The target is a SUF system NifU family Fe-S cluster assembly protein.

Target sequence: MSSNLDDMYREIILDHFRSPRGKKEVDRADISSDGQNPSCGDELSLQVEMDHDVLKDVHVSCRGCAISVASASMLAETIKGKSFEEVKALAETVKKMLKGEPTELPDDLGDIEALQGVRQFPVRIKCALLAWVTLVEGMKSYENGHAGHTTVSTEDGNGKTEK

Starting minibinder sequence: SPLLSREEFENAFRLLVFRQSIELEALAEQKGFTPEEVREFRRDFEVFVAREYERLRRFDLSAEELEREMDAGFRELQRAFLRKIGQ

The predicted pose of the binder on its target:
């Protein structure tokens, strides 16, 4: 039932669950966003420090299933030091990958590629997406000139911004 | 929901086992299982997977029905194992 690729993906996910990245607090939270997945009760908080158009540093805190924790860890590891536009494109690619839409995967997905193992089951796709939806909503608010806090949910459709 | 073809069943089952193996390791860490307990839990899981594969492949199931059956069985496996080791 299991393949060598599945085994590799499983070990990558477990590494991120056991040793989550992004635990160090940022010096300044230019973006602050909370997310929740009502289906399984997962909760995530993230803060991003911006330096011009670069996501200089990120802090994530995730309470939830192993998939949500691992996805948040991969997000933190991968987005650090990237431009705002690069991260927007990355998040869109991750969303398409998890939903099974045809897309060319960039070579620099790194550990995020392991999340392909959760495709097909809507509840677990939401677990994997939680961190990315939370990030995107925070970035939208920041881009529109709204410094501050956003809150989103992984319910059907897109997340919603709240004051 | 549409019923799974044989090939679709094999893929869906494989992905459920993939996810449940991760959940198994997470529970073991959360509960502080000893290395021996982790090895035993993994063995019980392998037996569970083999048994559920043979049982469930005989039915015409949607992906949702397959997921419900596997999740229910896995929850029982977890509860039974915790009882076995006194947690």
């Amino acid at each position: 039932m299991s393949s060598n690729l599945d085994d590799m993906y499983r070990e990558i996910i477990l590494d991120h669950f056991r040793s989550p990245r992004g635990k160090k607090e940022v010096d300044r939270a230019d973006i602050s966003s909370d997310g929740q997945n009502p289906s399984c009760g997962d909760e995530l908080s993230l803060q991003v420090e911006m330096d011009h158009d670069v996501l200089k540093d990120v802090h994530v805190s995730c309470r939830g299933c192993a998939i949500s924790v691992a996805s948040a860890s991969m997000l933190a590891e991968t987005i650090k030091g990237k431009s705002f536009e690069e991260v927007k494109a990355l998040a869109e690619t991750v969303k398409k990958m998890l939903k099974g839409e045809p897309t060319e995967l960039p070579d620099d997905l790194g550990d995020i590629e392991a999340l392909q193992g959760v495709r097909q089951f809507p509840v677990r796709i939401k677990c994997a997406l939680l961190a990315w939806v939370t990030l995107v909503e925070g970035m939208k608010s920041y881009e529109n000139g709204h410094a501050g806090h956003t809150t989103v949910s992984t319910e059907d459709g897109n997340g919603k911004t709240e004051k | 929901s549409p019923l799974l073809s044989r090939e679709e069943f094999e893929n869906a089952f494989r992905l459920l086992v993939f996810r449940q193996s991760i959940e198994l390791e997470a529970l073991a860490e959360q509960k502080g299982f000893t290395p021996e307990e982790v090895r035993e839990f993994r063995r019980d899981f392998e037996v569970f997977v083999a048994r559920e594969y043979e049982r469930l492949r005989r039915f015409d199931l949607s992906a949702e029905e397959l997921e419900r059956e596997m999740d229910a069985g896995f929850r029982e496996l977890q509860r039974a194992f915790l009882r076995k080791i006194g947690q």

Every structure and binding outcome described here is computed, not measured.

Trial 1. Say whether A12L with Y53L raises predicted binding.

Prediction: It doesn't; it lowers it. On the binder's first helix, Leu12 rests against target Phe121, which alanine only grazed. However, the second helix loses Tyr53's contact with target Met1, and Glu67 on the third leaves Phe121. These losses may outweigh the gain.

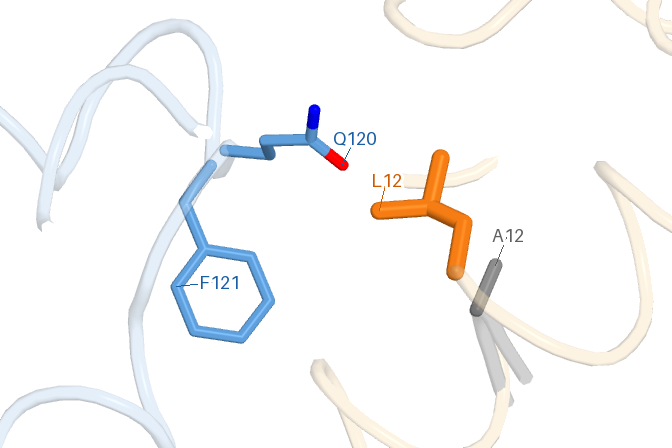
A12L beside target Gln120 and Phe121, with the old side chain gray, the new one orange and target residues blue. Only one of the repeated predictions is pictured each time, with dashes for its possible hydrogen bonds; only those that persist from model to model count as bonds in the text.

Trial 2. Briefly: E10Y plus L16I, and modelled binding?

Prediction: They impair it severely. Binder Glu10 had skimmed target Met1, and Leu16 lay against target Phe121. Isoleucine branches near the backbone and may fit this helix poorly, but the variant has no reliable placement to confirm that.

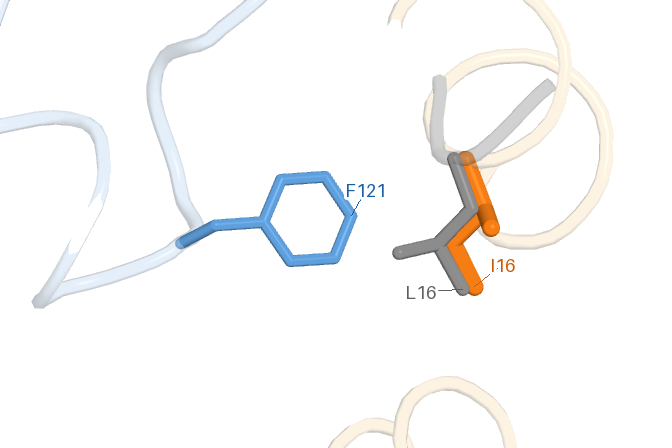
L16I beside target Phe121.

Trial 3. If we introduced L4I, L15F and R19K, should we expect the binder to improve?

Prediction: No, expect a decline. Binder Phe15 reaches target Val118 and Phe121, but loop residue Ile4 makes no lasting contact, and Lys19 keeps a positive charge beside target Arg124. That arginine's salt bridge moves from binder Glu23 to Glu67. Binder Phe18 and Ile22 lose target Gly117 and Ile67 respectively, suggesting a less well seated helix.

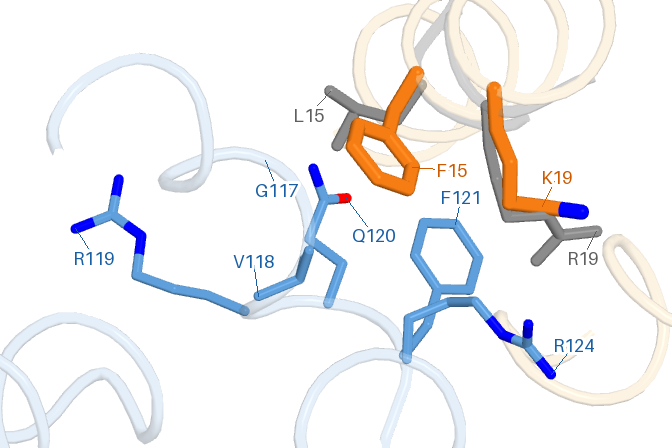
L15F and R19K near target Gly117, Val118, Phe121 and Arg124.

Trial 4. Where does the variant with L4P, E23R and E29D land relative to the best design so far?

Prediction: Below it. Binder Asp29 preserves the salt bridge to target Arg18, and Pro4 gives up only a glancing contact. E23R is a plausible cause, since it replaces attraction to target Arg124 with a like charge.

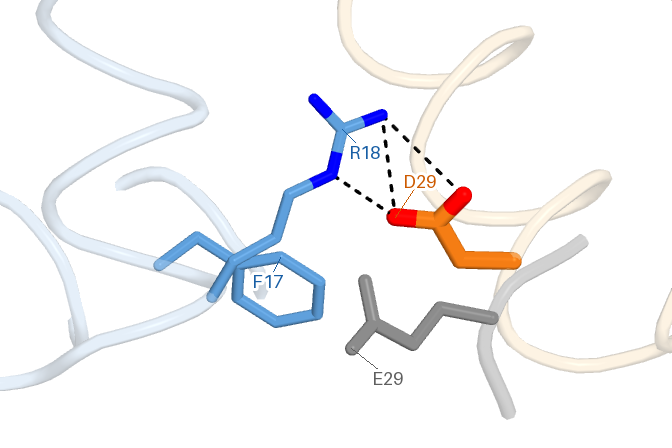
E29D beside target Phe17 and Arg18.

Trial 5. Are E10L, I22L and A63W together expected to increase affinity?

Prediction: No; a large decrease is expected. Binder Ile22 had nestled against target Arg10, Ile13 and Ile67, while Ala63 sat near target Gln120 and Phe121. Reshaping one or enlarging the other could spoil the fit, but no dependable complex emerges to tell.

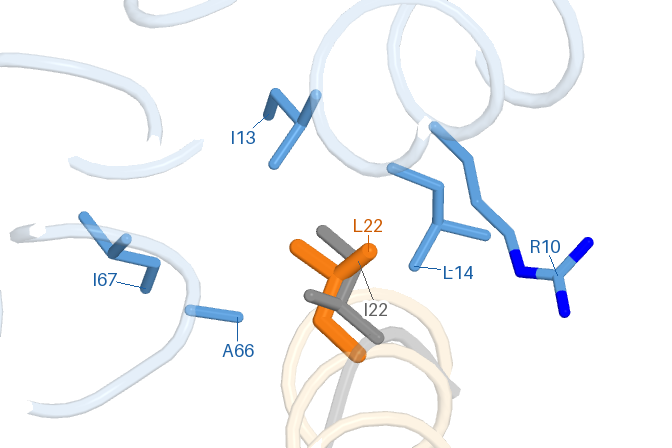
I22L among target Arg10, Ile13, Leu14 and Ile67.

Trial 6. Does E10L with L15F give better predicted affinity than the best design so far has?

Prediction: No, much poorer computed affinity. Binder Leu15 had touched target Gly117 and Gln120; now the binder's position is uncertain. Both edits appeared in earlier losing combinations, but neither is tested alone.

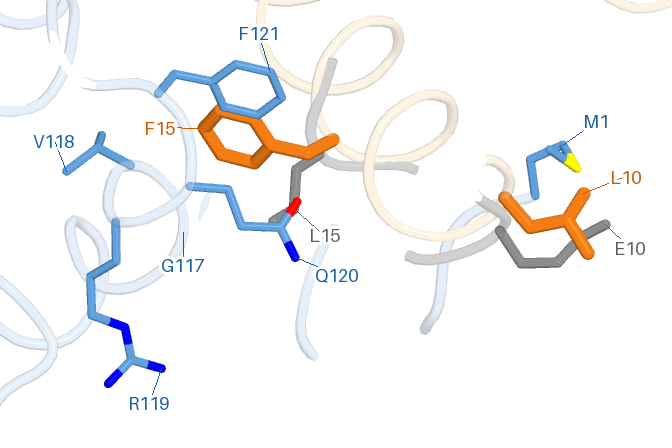
L15F and E10L with target Met1, Gly117, Gln120 and Phe121.

Trial 7. Say whether L15D with F18Y raises modelled binding.

Prediction: It doesn't; it lowers it sharply. Binder Phe18 had spanned target Asp6, Tyr9, Arg10, Ile13 and Gly117. The variant cannot be placed convincingly, perhaps because burying a carboxylate and a hydroxyl strips them of water without compensation.

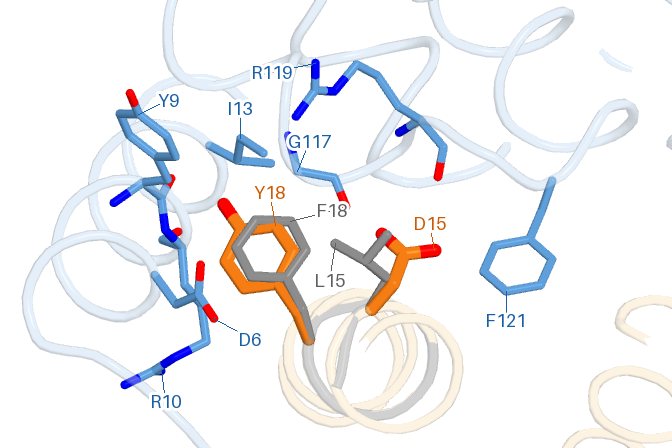
F18Y and L15D, laid onto the earlier design's pose, near target Asp6, Tyr9, Ile13 and Gly117.

Trial 8. Briefly: Q20F plus E29I, and predicted binding?

Prediction: They improve it greatly, and both carry forward. Binder position 29 trades a salt bridge with target Arg18 for nonpolar contact with target Phe17. Binder Glu23 and Glu25 also lose salt bridges, so covering that ring may be worth more than these charge pairs. Binder Phe20 has no stable target partner here, though it could help indirectly.

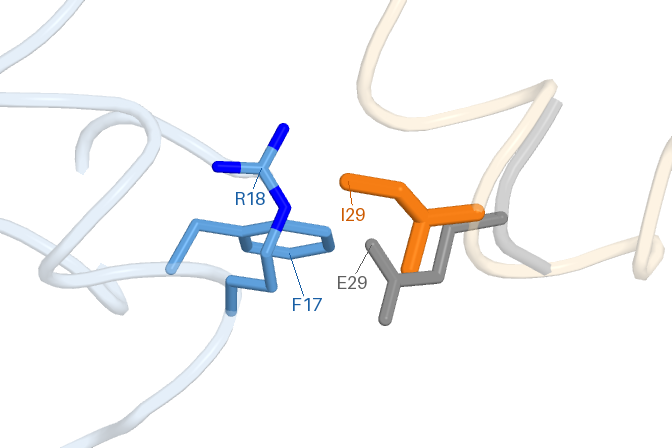
E29I beside target Phe17 and Arg18.

Trial 9. If we introduced R19E, I22L and E25D, should we expect an improvement?

Prediction: No, expect a steep decline. Binder Glu19 and Asp25 form salt bridges with target Arg124 and Arg10 respectively. Yet the binder shifts: its position 22 loses target Ile67, and its Phe18 loses target Tyr9, Ile13 and Gly117. The new charge pairs apparently cannot repay the lost packing.

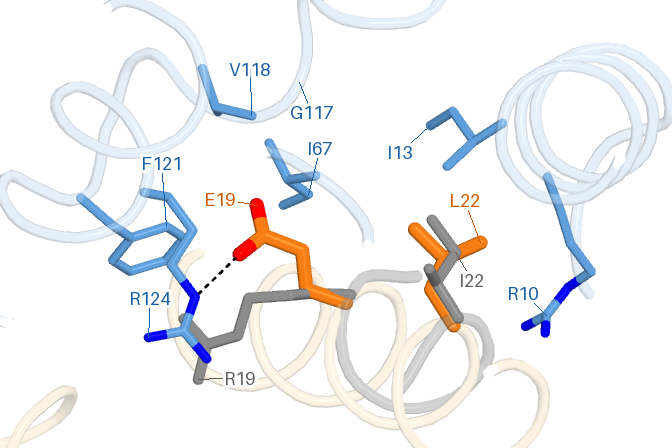
I22L and R19E near target Arg10, Ile13, Ile67 and Arg124.

Trial 10. Where does the variant with L15H and F18D land against the best design so far?

Prediction: Far below it. No trustworthy bound arrangement appears. As in trial 7, two hydrophobic binder residues near target Gly117 become more polar, and Asp18 might also repel target Asp6.

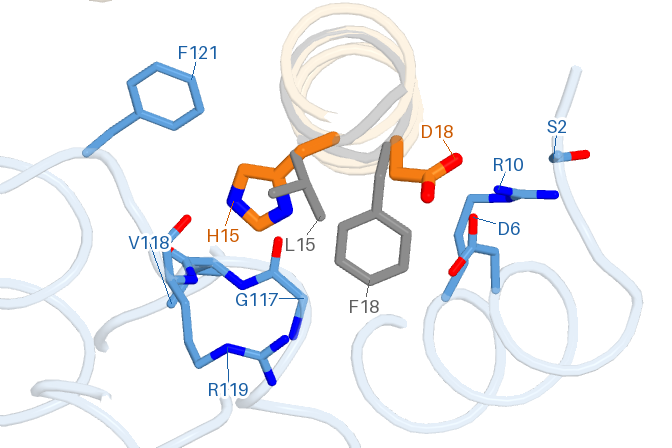
F18D and L15H, laid onto the earlier design's pose, near target Asp6, Arg10, Gly117 and Phe121.

Trial 11. Is F18V with E25H expected to increase affinity?

Prediction: No; a large decrease is expected. Valine may be too short to cover the surface that binder Phe18 occupied, while histidine replaces a glutamate that lay along target Leu14. With the binding geometry unresolved, either edit could be responsible.

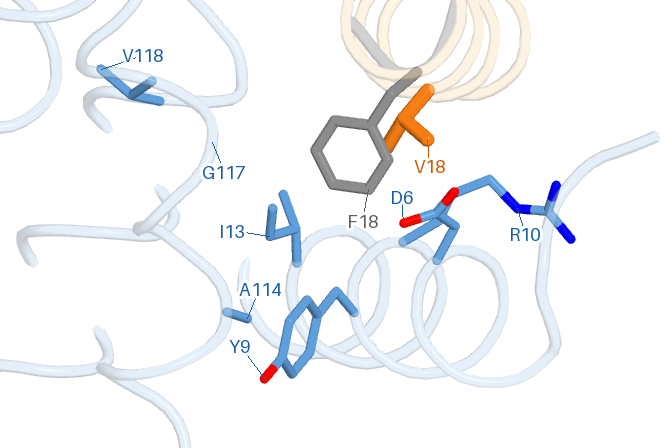
F18V among target Asp6, Tyr9, Arg10 and Ile13.

Trial 12. Do F18R, S21W and E23F give better modelled affinity than the best design so far has?

Prediction: No, far poorer predicted affinity. Binder Arg18 would bring positive charge toward target Arg10, and Trp21 could crowd that same residue, which serine only brushed. Binder Glu23 had little contact to lose. These remain guesses, since the variant finds no convincing fit.

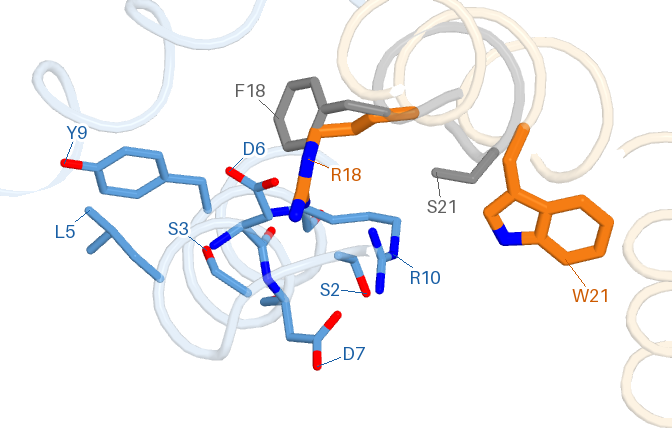
F18R and S21W, laid onto the earlier design's pose, near target Asp6, Asp7, Tyr9 and Arg10.

Trial 13. Say whether R19F, A26V and A63S raise predicted binding.

Prediction: They do, and all three carry forward. Binder Phe19 removes a like charge beside target Arg124 and extends onto target Ile67, Gly117, Val118 and Phe121, a largely nonpolar patch suited to a ring. Binder Ser63 hydrogen-bonds to the backbone of target Gln120, while Val26 touches target Phe17 as alanine did. R19F and A63S look the likelier contributors, though neither is isolated.

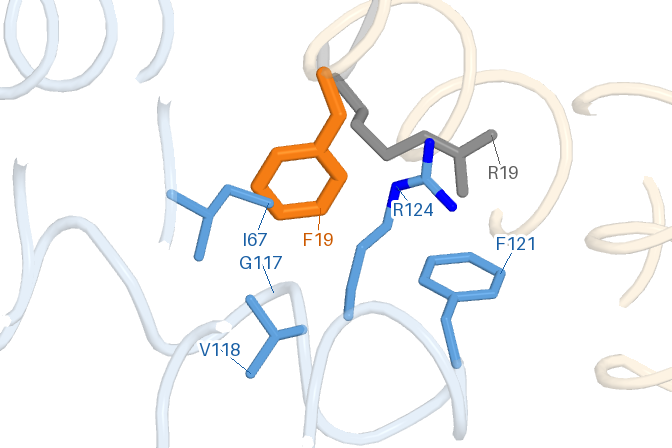
R19F among target Ile67, Gly117, Val118, Phe121 and Arg124.

Trial 14. Briefly: N11S plus I29Y, and computed binding?

Prediction: They impair it. Binder position 11 still only grazes target Gln120. Binder Tyr29 touches target Phe17 as well as Arg18, while binder Arg14 loses target Met1. These contacts do not clearly explain the decline.

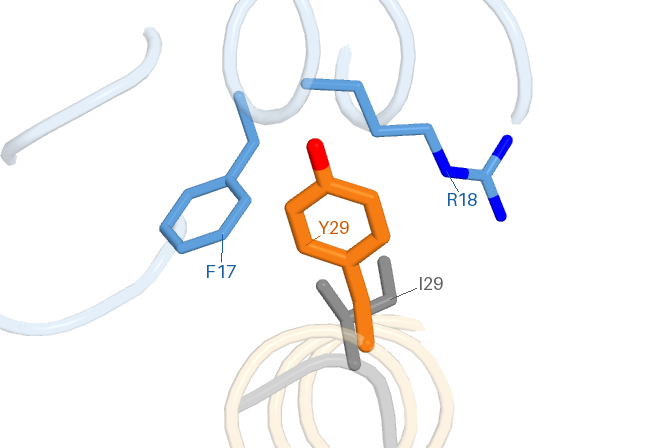
I29Y beside target Phe17 and Arg18.

Trial 15. If we introduced F18M and V26A, should we expect the binder to improve?

Prediction: Yes, improvement is expected, and both edits stay. The restored binder Ala26 still meets target Phe17. Met18 keeps only target Asp6 and Arg10, but binder Phe20 now reaches target Arg124, Glu23 meets target Ala66, and Glu25 forms a salt bridge with target Arg10. Flexible, nonpolar methionine may let the helix settle better.

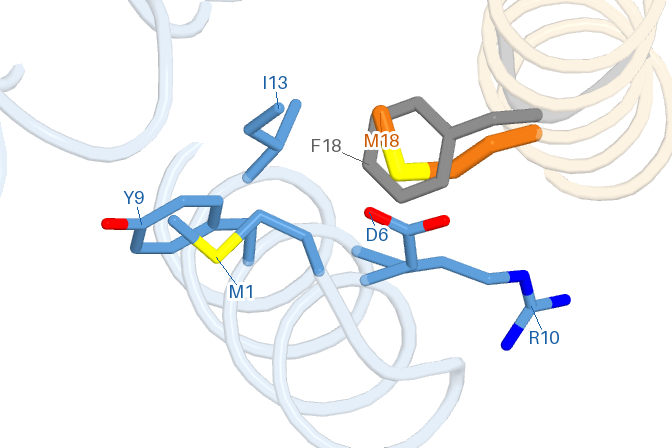
F18M with target Met1, Asp6, Tyr9, Arg10 and Ile13.

Trial 16. Where does the variant with E25D and E67L land relative to the best design so far?

Prediction: Far below it. Binder Glu67 had hydrogen-bonded to the backbone of target Val123 and Arg124 and paired with Arg124's charge. Leucine can do neither and keeps only target Phe121; binder Phe19 and Phe20 also lose Arg124. Because binder Asp25 retains glutamate's contacts, E67L seems the likelier cause, although E25D also featured in trial 9's decline.

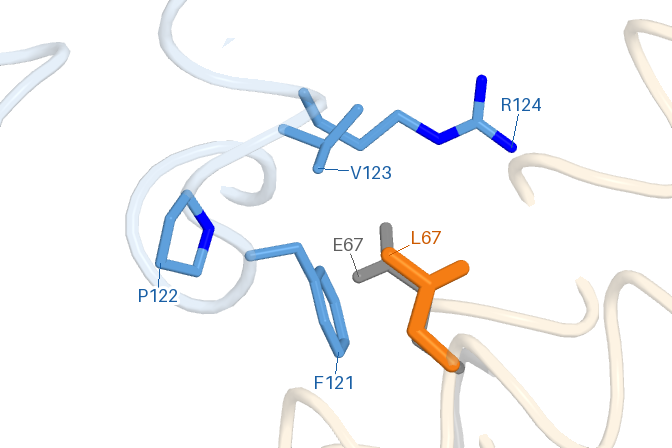
E67L beside target Phe121, Pro122, Val123 and Arg124.

The best design overall comes from trial 15. It carries F18M, R19F, Q20F, E29I and A63S, and is predicted to bind far better than the start, with a confidently modelled interface.

Final sequence: SPLLSREEFENAFRLLVMFFSIELEALAIQKGFTPEEVREFRRDFEVFVAREYERLRRFDLSSEELEREMDAGFRELQRAFLRKIGQ

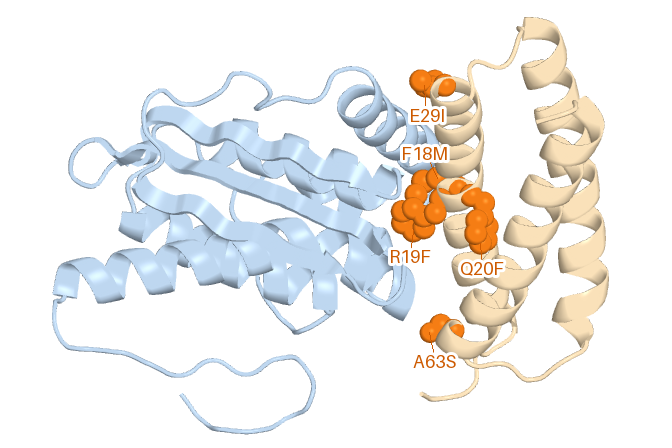
The final complex, with the target pale blue, the binder pale orange and side chains that differ from the start as orange spheres.

The predictions favor a largely nonpolar face on the binder's first helix: Leu15 and Leu16 against target Phe121, an aromatic ring at 19 reaching target Ile67 and Val118, Ile22 against target Ile13 and Leu14, and Ala26 and Ile29 against target Phe17. At binder position 18 they favor a sizable hydrophobic residue, with methionine in the best design, where Phe20 also lies against target Arg124.

They also favor well-placed polar groups: binder Arg14 paired with target Asp6, Glu25 with target Arg10, Ser63 with the backbone of target Gln120, and Glu67 and Asp71 with target Arg124.

Since every trial combines edits, the cautions are tentative. The predictions disfavor polar or bulkier replacements for binder Leu15, polar or short residues at 18, charge at 19, leucine at 22, positive charge at 23, shortening Glu25 and removing the carboxylate at 67.